Changes to a nanobody against an Enterovibrio TNase-like protein

The target, a TNase-like domain-containing protein from Enterovibrio: MSFMSWAESTIHQFPATLVKVVDGDTFRMLLEVYPRQFNEVDVRLYGIDAPESRRGSKQGMPIPECEIELGKAVTQHIDSILDNADSLMVNNIDPSKTKFAGRIVGDVWFESDGIEMSVAEYLLEQNLVVPYYGGKRSIWDCDQITR

The starting nanobody (VHH): QVQLQESGGGLVQAGGSLRLSCAASGNIFSIFGYGWYRQAPGKERELVASIWVLDRTNYADSVKGRFTISRDNAKNTVYLQMNSLKPEDTAVYYCAAARSNYRGDAYRRESVYDYWGQGTQVTVSS

Co-folded model of the target and the binder:
Amino acid sequence: MSFMSWAESTIHQFPATLVKVVDGDTFRMLLEVYPRQFNEVDVRLYGIDAPESRRGSKQGMPIPECEIELGKAVTQHIDSILDNADSLMVNNIDPSKTKFAGRIVGDVWFESDGIEMSVAEYLLEQNLVVPYYGGKRSIWDCDQITR
Amino acid sequence: QVQLQESGGGLVQAGGSLRLSCAASGNIFSIFGYGWYRQAPGKERELVASIWVLDRTNYADSVKGRFTISRDNAKNTVYLQMNSLKPEDTAVYYCAAARSNYRGDAYRRESVYDYWGQGTQVTVSS
Repeated sequence: MSFMSWAESTIHQFPATLVKVVDGDTFRMLLEVYPRQFNEVDVRLYGIDAPESRRGSKQGMPIPECEIELGKAVTQHIDSILDNADSLMVNNIDPSKTKFAGRIVGDVWFESDGIEMSVAEYLLEQNLVVPYYGGKRSIWDCDQITR
Repeated sequence: QVQLQESGGGLVQAGGSLRLSCAASGNIFSIFGYGWYRQAPGKERELVASIWVLDRTNYADSVKGRFTISRDNAKNTVYLQMNSLKPEDTAVYYCAAARSNYRGDAYRRESVYDYWGQGTQVTVSS
């Protein structure tokens, strides 16, 4: 039996409160991991890579300004969504990647007006992030961004 | 679940201006894309303008330069500013909302929009 299905994983959901949106794929959250026990962790969204929001290099090349602008806009957009959500949940935590310095990899869900959505799936549907499962990170195309 | 209410239609002389408003209910206004459609008598309903997350916009060729779509997330409202109106702009104007989107020309298909308003009449006299 798969314990990884959404319906079967509902008993493994952790209610969460947003502390800070760190960037487009990483959120600092306060998780209720046991009744009235809370952990503050950085939750890295599984399966996506967000545009960089800070200067630096990627694959030996400077990060384009258009990518940084998009990354900041995506971060601000997520901050608004999560601040206005009725509730937040974290599930599907990858235990193989959870054992360091208050950082976990998993899924974040928000609920607003009776509608539940995965943050990662929402961002993919809006073409604000790209799929990512390890390996070579994407370089964002400024021509597509500015159109 | 989402309710859309258009306002601001009416009778206006050619060359004039109107601003249409579409008020959306609920806390989820900012996660949707929005479109304005219009339908003249005897014609198919057509996309006029759309606005998406991060304020990306699209316009029909027939309205480019004359119409401007915008949104105000604090008021949960989408606007269509219509300038230099022509008799050919006479139609019922509808606000529509989409939970999901497609890239390319998919925004033009009515079936991608999940919620629709009741419409507001715009009549442009010569």

The site is largely helical. It takes in the target's A73, H77 and I81 on one helix and Y122, E125 and Q126 on another, with F110 and S112 from a strand and D113, N127 and L128 from loops. The nanobody starts with N27, I28 and I31 of CDR1 against the target's D113, S112, I81, F110 and Y122. In CDR2, V53 and L54 lie around target H77 and L128, while S100, N101 and R103 of CDR3 follow target residues 125 to 127. Numbering is sequential along each chain and follows no antibody scheme.

All structures and changes in binding described here are predicted, not measured. Each trial alters the best design so far, called the reference, and changes always refer to nanobody residues.

1. In the R56E variant, predicted recognition of the target is improved over the reference, here the starting design. R56, in CDR2, only grazes target Q126, and the glutamate makes no steady contact with the target at all. The contacts therefore do not explain the gain, which may be an indirect effect of reversing the charge. E56 is carried forward.

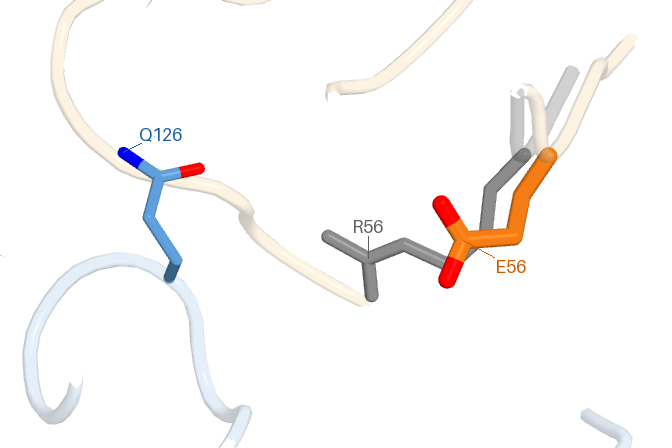
R56E beside target Q126, with the old side chain in gray, the new one in orange and target residues in blue. Dashes in these pictures mark polar contacts in a single prediction; only those that persist from model to model count as bonds in the text.

2. It seems that N101A, when placed in the reference, is inconsequential for predicted binding. N101, in CDR3, makes a backbone-to-backbone hydrogen bond with target E125, rests against Q126 and forms a backbone hydrogen bond to N127. Alanine gives up the bond to N127 but keeps the rest, which suggests that the asparagine side chain adds little. The reference stays as it is.

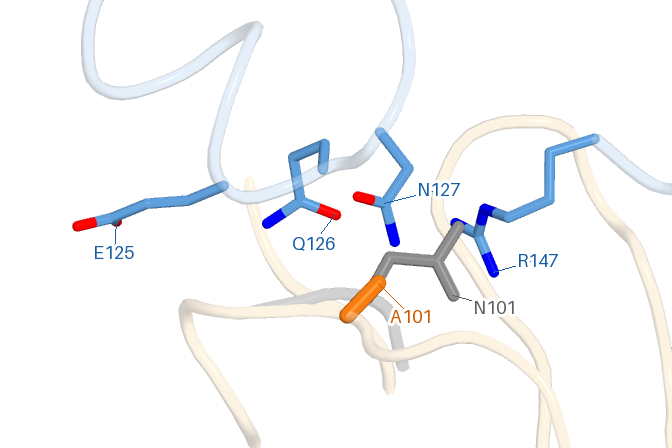
N101A with target E125, Q126, N127 and R147.

3. As a variant of the reference, S100W is predicted to be a weaker binder. In the reference, this CDR3 serine only brushes target E125 and Q126, whereas tryptophan lies against E125. More contact need not be better contact: a bulky, mostly nonpolar ring is probably a poor neighbor for a carboxylate that needs water or a hydrogen-bond partner. S100 is retained.

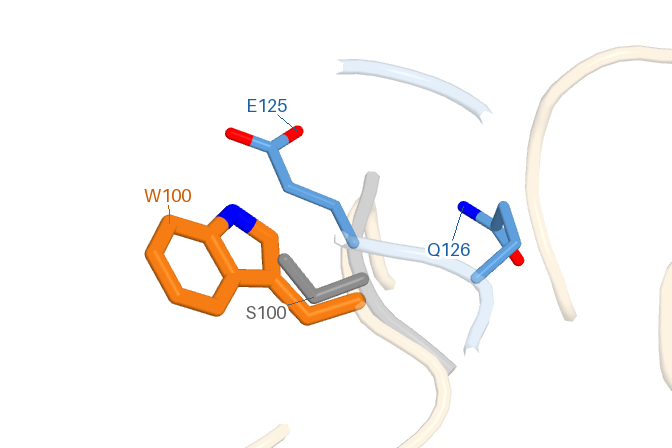
S100W with target E125 and Q126.

4. With I31L, modelled recognition of the target is better than in the reference. Isoleucine at this CDR1 position sits against target I81 and Y122 and makes a backbone hydrogen bond to Y122. Leucine preserves these and also reaches F110, a contact that isoleucine makes in the starting model but lacks in the reference. The two side chains are the same size, but leucine branches one carbon farther from the backbone, which seems to suit this hydrophobic, partly aromatic patch. L31 is carried forward.

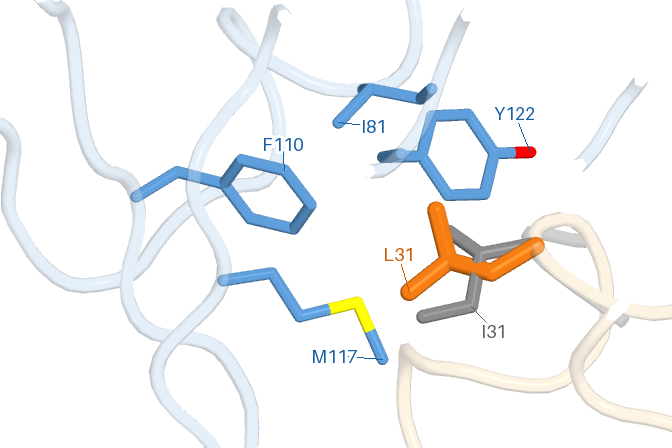
I31L with target I81, F110, M117 and Y122.

5. S30R and N101A, placed together in the reference, appear favorable to predicted binding. S30, in CDR1, makes only glancing contact with target H77 and Y122. Arginine is long enough to lie along target S80, I81 and N84, and it hydrogen-bonds to S80. Nearby, the nanobody's N27 gains a hydrogen bond to the backbone of target N84 and stops packing against D113. A101 keeps the backbone bond with target E125 and rests on Q126 and N127, without the hydrogen bond to N127. Since N101A was neutral in trial 2, the arginine is the likelier source of the gain, although it is not tested alone. Both changes are carried forward.

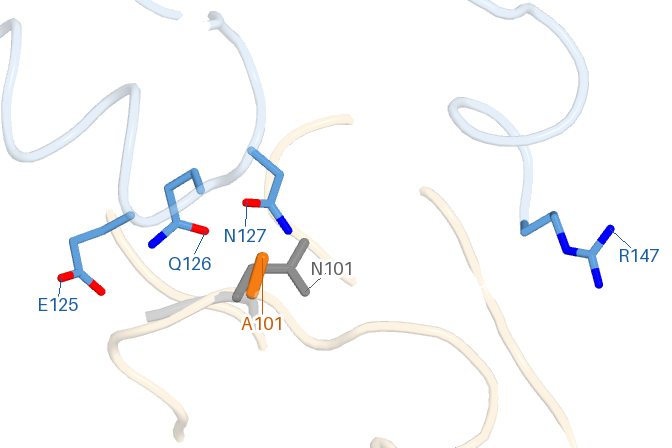
N101A with target E125, Q126, N127 and R147.

6. R99S is expected to be a far weaker binder than the reference. R99, in CDR3, makes a backbone hydrogen bond to target Q126, and with serine the nanobody can no longer be placed reliably on the target. Serine could in principle make the same bond, so this contact does not account for the loss. The arginine may help to hold CDR3 in shape. R99 stays.

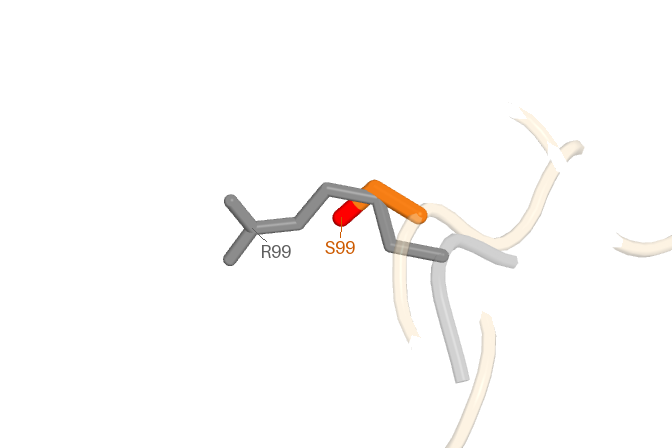
R99S, with the variant laid onto the earlier design's pose and no target residue close enough to be drawn.

7. In the L54W variant, predicted recognition is much poorer than in the reference. L54, in CDR2, fits against target A73, H77 and L128, a largely nonpolar surface well matched to an aliphatic side chain. The tryptophan variant has no dependable binding pose, so its contacts cannot be compared. The likely explanation is that the rigid indole is too large to sit against the helix here. L54 is kept.

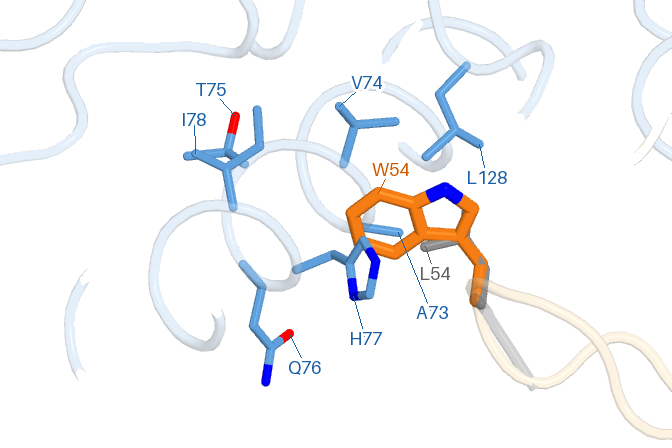
L54W, laid onto the earlier design's pose, with target residues A73 to I78 and L128.

8. R103Q seems to make little difference to computed binding. R103, in CDR3, just skims target N127 and Q144, and glutamine is equally peripheral beside N127 and T146. The nanobody's L54 picks up a contact with target V74, to no evident benefit. The positive charge at 103 appears dispensable, but the reference is unchanged.

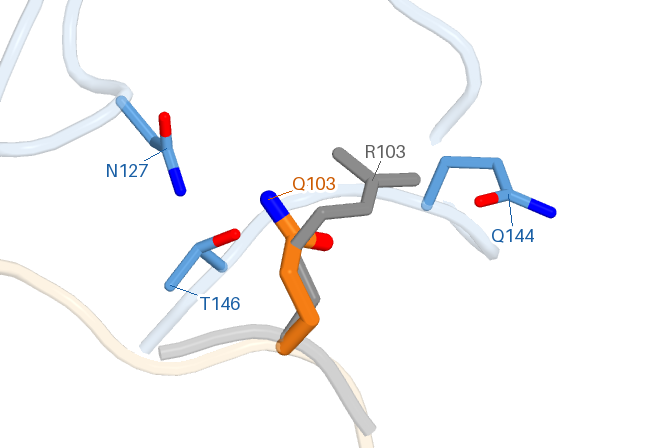
R103Q with target N127, Q144 and T146.

9. G26H is modelled as a weaker binder than the reference. The glycine, at the start of CDR1, hardly meets target D113, while histidine packs against it. Along the loop, however, N27 loses its bond to the backbone of target N84, I28 trades target S112 for M117, and R30 no longer packs against target S80. Glycine may permit a backbone conformation that seats these neighbors better, and the new contact does not appear to make up for disturbing them. G26 is retained.

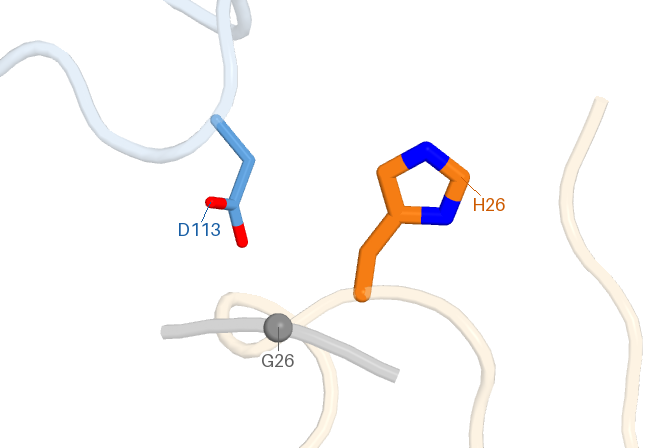
G26H with target D113.

10. With L31I and S100V together, predicted recognition falls far below that of the reference. Isoleucine keeps the contacts with target I81 and Y122, including the backbone bond, but loses F110. Valine, like serine, only brushes target E125 and Q126, yet the adjacent A101 loses its backbone bond with E125. Both CDR1 and CDR3 thus give something up, and this trial cannot divide the cost between the changes. Neither is kept.

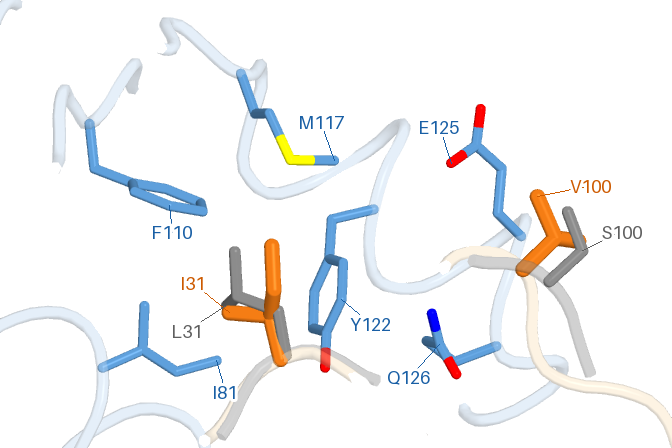
L31I and S100V with target I81, F110, M117, Y122, E125 and Q126.

11. A101P, placed in the reference, looks unfavorable to predicted binding. Proline still rests on target Q126 but loses alanine's contact with N127 and the backbone bond with E125. New contacts, a hydrogen bond from N27 to target D86 and packing of R99 on target M117, do not appear to compensate. Asparagine and alanine both support the E125 bond, so proline's missing amide hydrogen and constrained backbone are the probable cause. A101 stays.

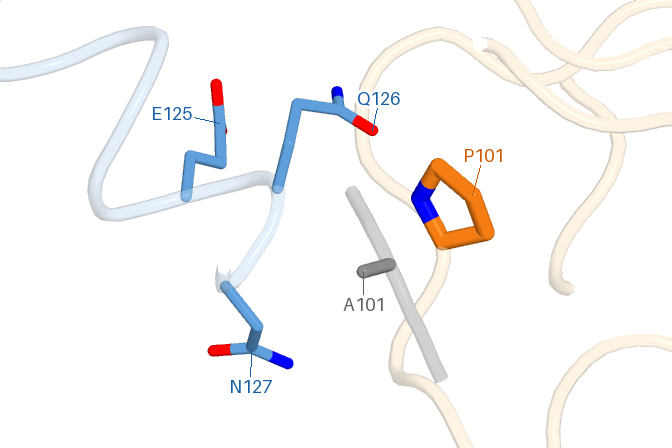
A101P with target E125, Q126 and N127.

12. As a variant of the reference, L31F is predicted to bind much more weakly. Phenylalanine keeps leucine's contacts with target I81, F110 and Y122 and extends to S112, while R103 settles against target N127. But R30 comes away from target I81 and N84, and N27 loses its bond to the N84 backbone. The ring seems to fit only by displacing the neighboring part of CDR1. L31 is retained.

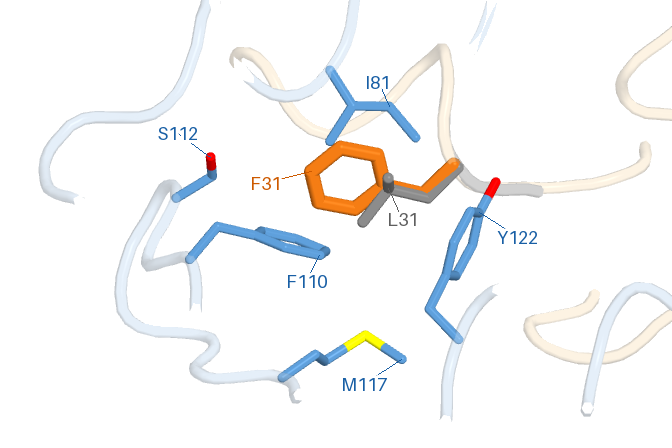
L31F with target I81, F110, S112, M117 and Y122.

13. In the V53T variant, computed recognition is far poorer than in the reference. V53, in CDR2, lies against target H77 and Q126, and threonine keeps only H77. R30 also loses its contact with target I81, although A101 gains a backbone bond to N127. Threonine has nearly the shape of valine, with a hydroxyl in place of a methyl, so the cost may come from putting a polar group in a sheltered spot without a partner. V53 is kept.

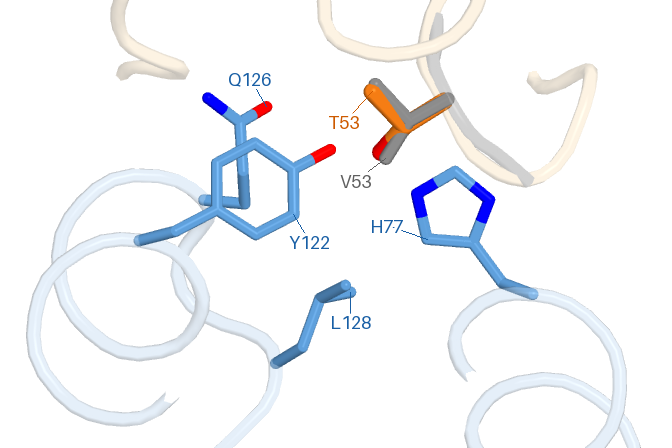
V53T with target H77, Y122, Q126 and L128.

14. L31I on its own appears strongly unfavorable to predicted binding. Leucine's seat against target I81, F110 and Y122 gives way to a model with no trustworthy pose. This agrees in direction with trial 4 and shows that L31I could suffice for the loss in trial 10, without clearing S100V. Earlier isoleucine designs do adopt a pose, so the contacts leave the severity unexplained. L31 stays.

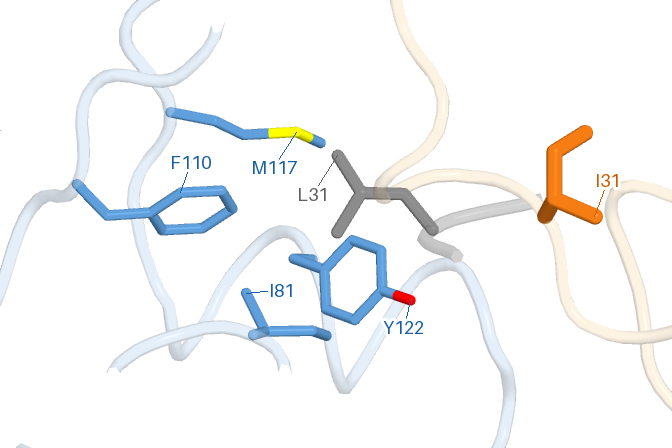
L31I with target I81, F110, M117 and Y122.

15. V53Y is expected to be a much weaker binder than the reference. Valine fits compactly against target H77 and Q126, whereas the tyrosine variant cannot be positioned with any confidence. Tyrosine is probably too bulky for this space. Taken with V53T, the result suggests that the position needs a side chain that is both small and nonpolar. V53 is retained.

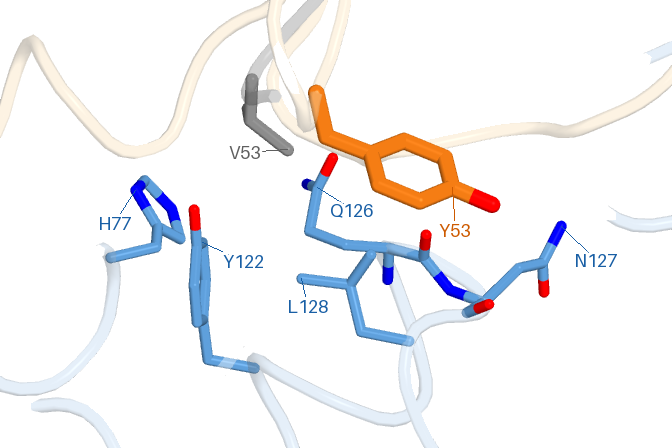
V53Y, laid onto the earlier design's pose, with target H77, Y122, Q126, N127 and L128.

The best design is the one from trial 5, carrying S30R, I31L, R56E and N101A. It is predicted to bind far better than the start, with moderate confidence in the modelled interface.

Its sequence: QVQLQESGGGLVQAGGSLRLSCAASGNIFRLFGYGWYRQAPGKERELVASIWVLDETNYADSVKGRFTISRDNAKNTVYLQMNSLKPEDTAVYYCAAARSAYRGDAYRRESVYDYWGQGTQVTVSS

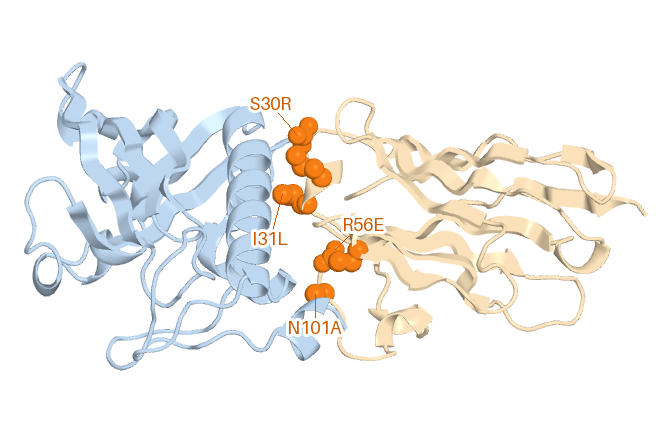
The whole final complex, with the target in pale blue, the nanobody in pale orange and side chains that differ from the start as orange spheres.

For this target, the predictions favor closely fitted aliphatic side chains at the center of the interface: leucine at nanobody position 31 against target I81, F110 and Y122, valine at 53 against H77 and Q126, and leucine at 54 against A73, H77 and L128. Around them, they favor glycine at 26, with N27 and I28 left to meet target N84, D113, S112 and I115, and probably arginine at 30, reaching along target S80 to N84. In CDR3, they favor keeping R99 and S100, and a residue at 101, alanine or asparagine, whose backbone can bond with target E125. Glutamate is preferred to arginine at 56 despite making no steady contact, and 103 accepts arginine or glutamine. They argue against aromatic rings at 26, 31, 53, 54 and 100, isoleucine at 31, threonine at 53, serine at 99 and proline at 101, and against gaining a local contact at the expense of those its neighbors already make.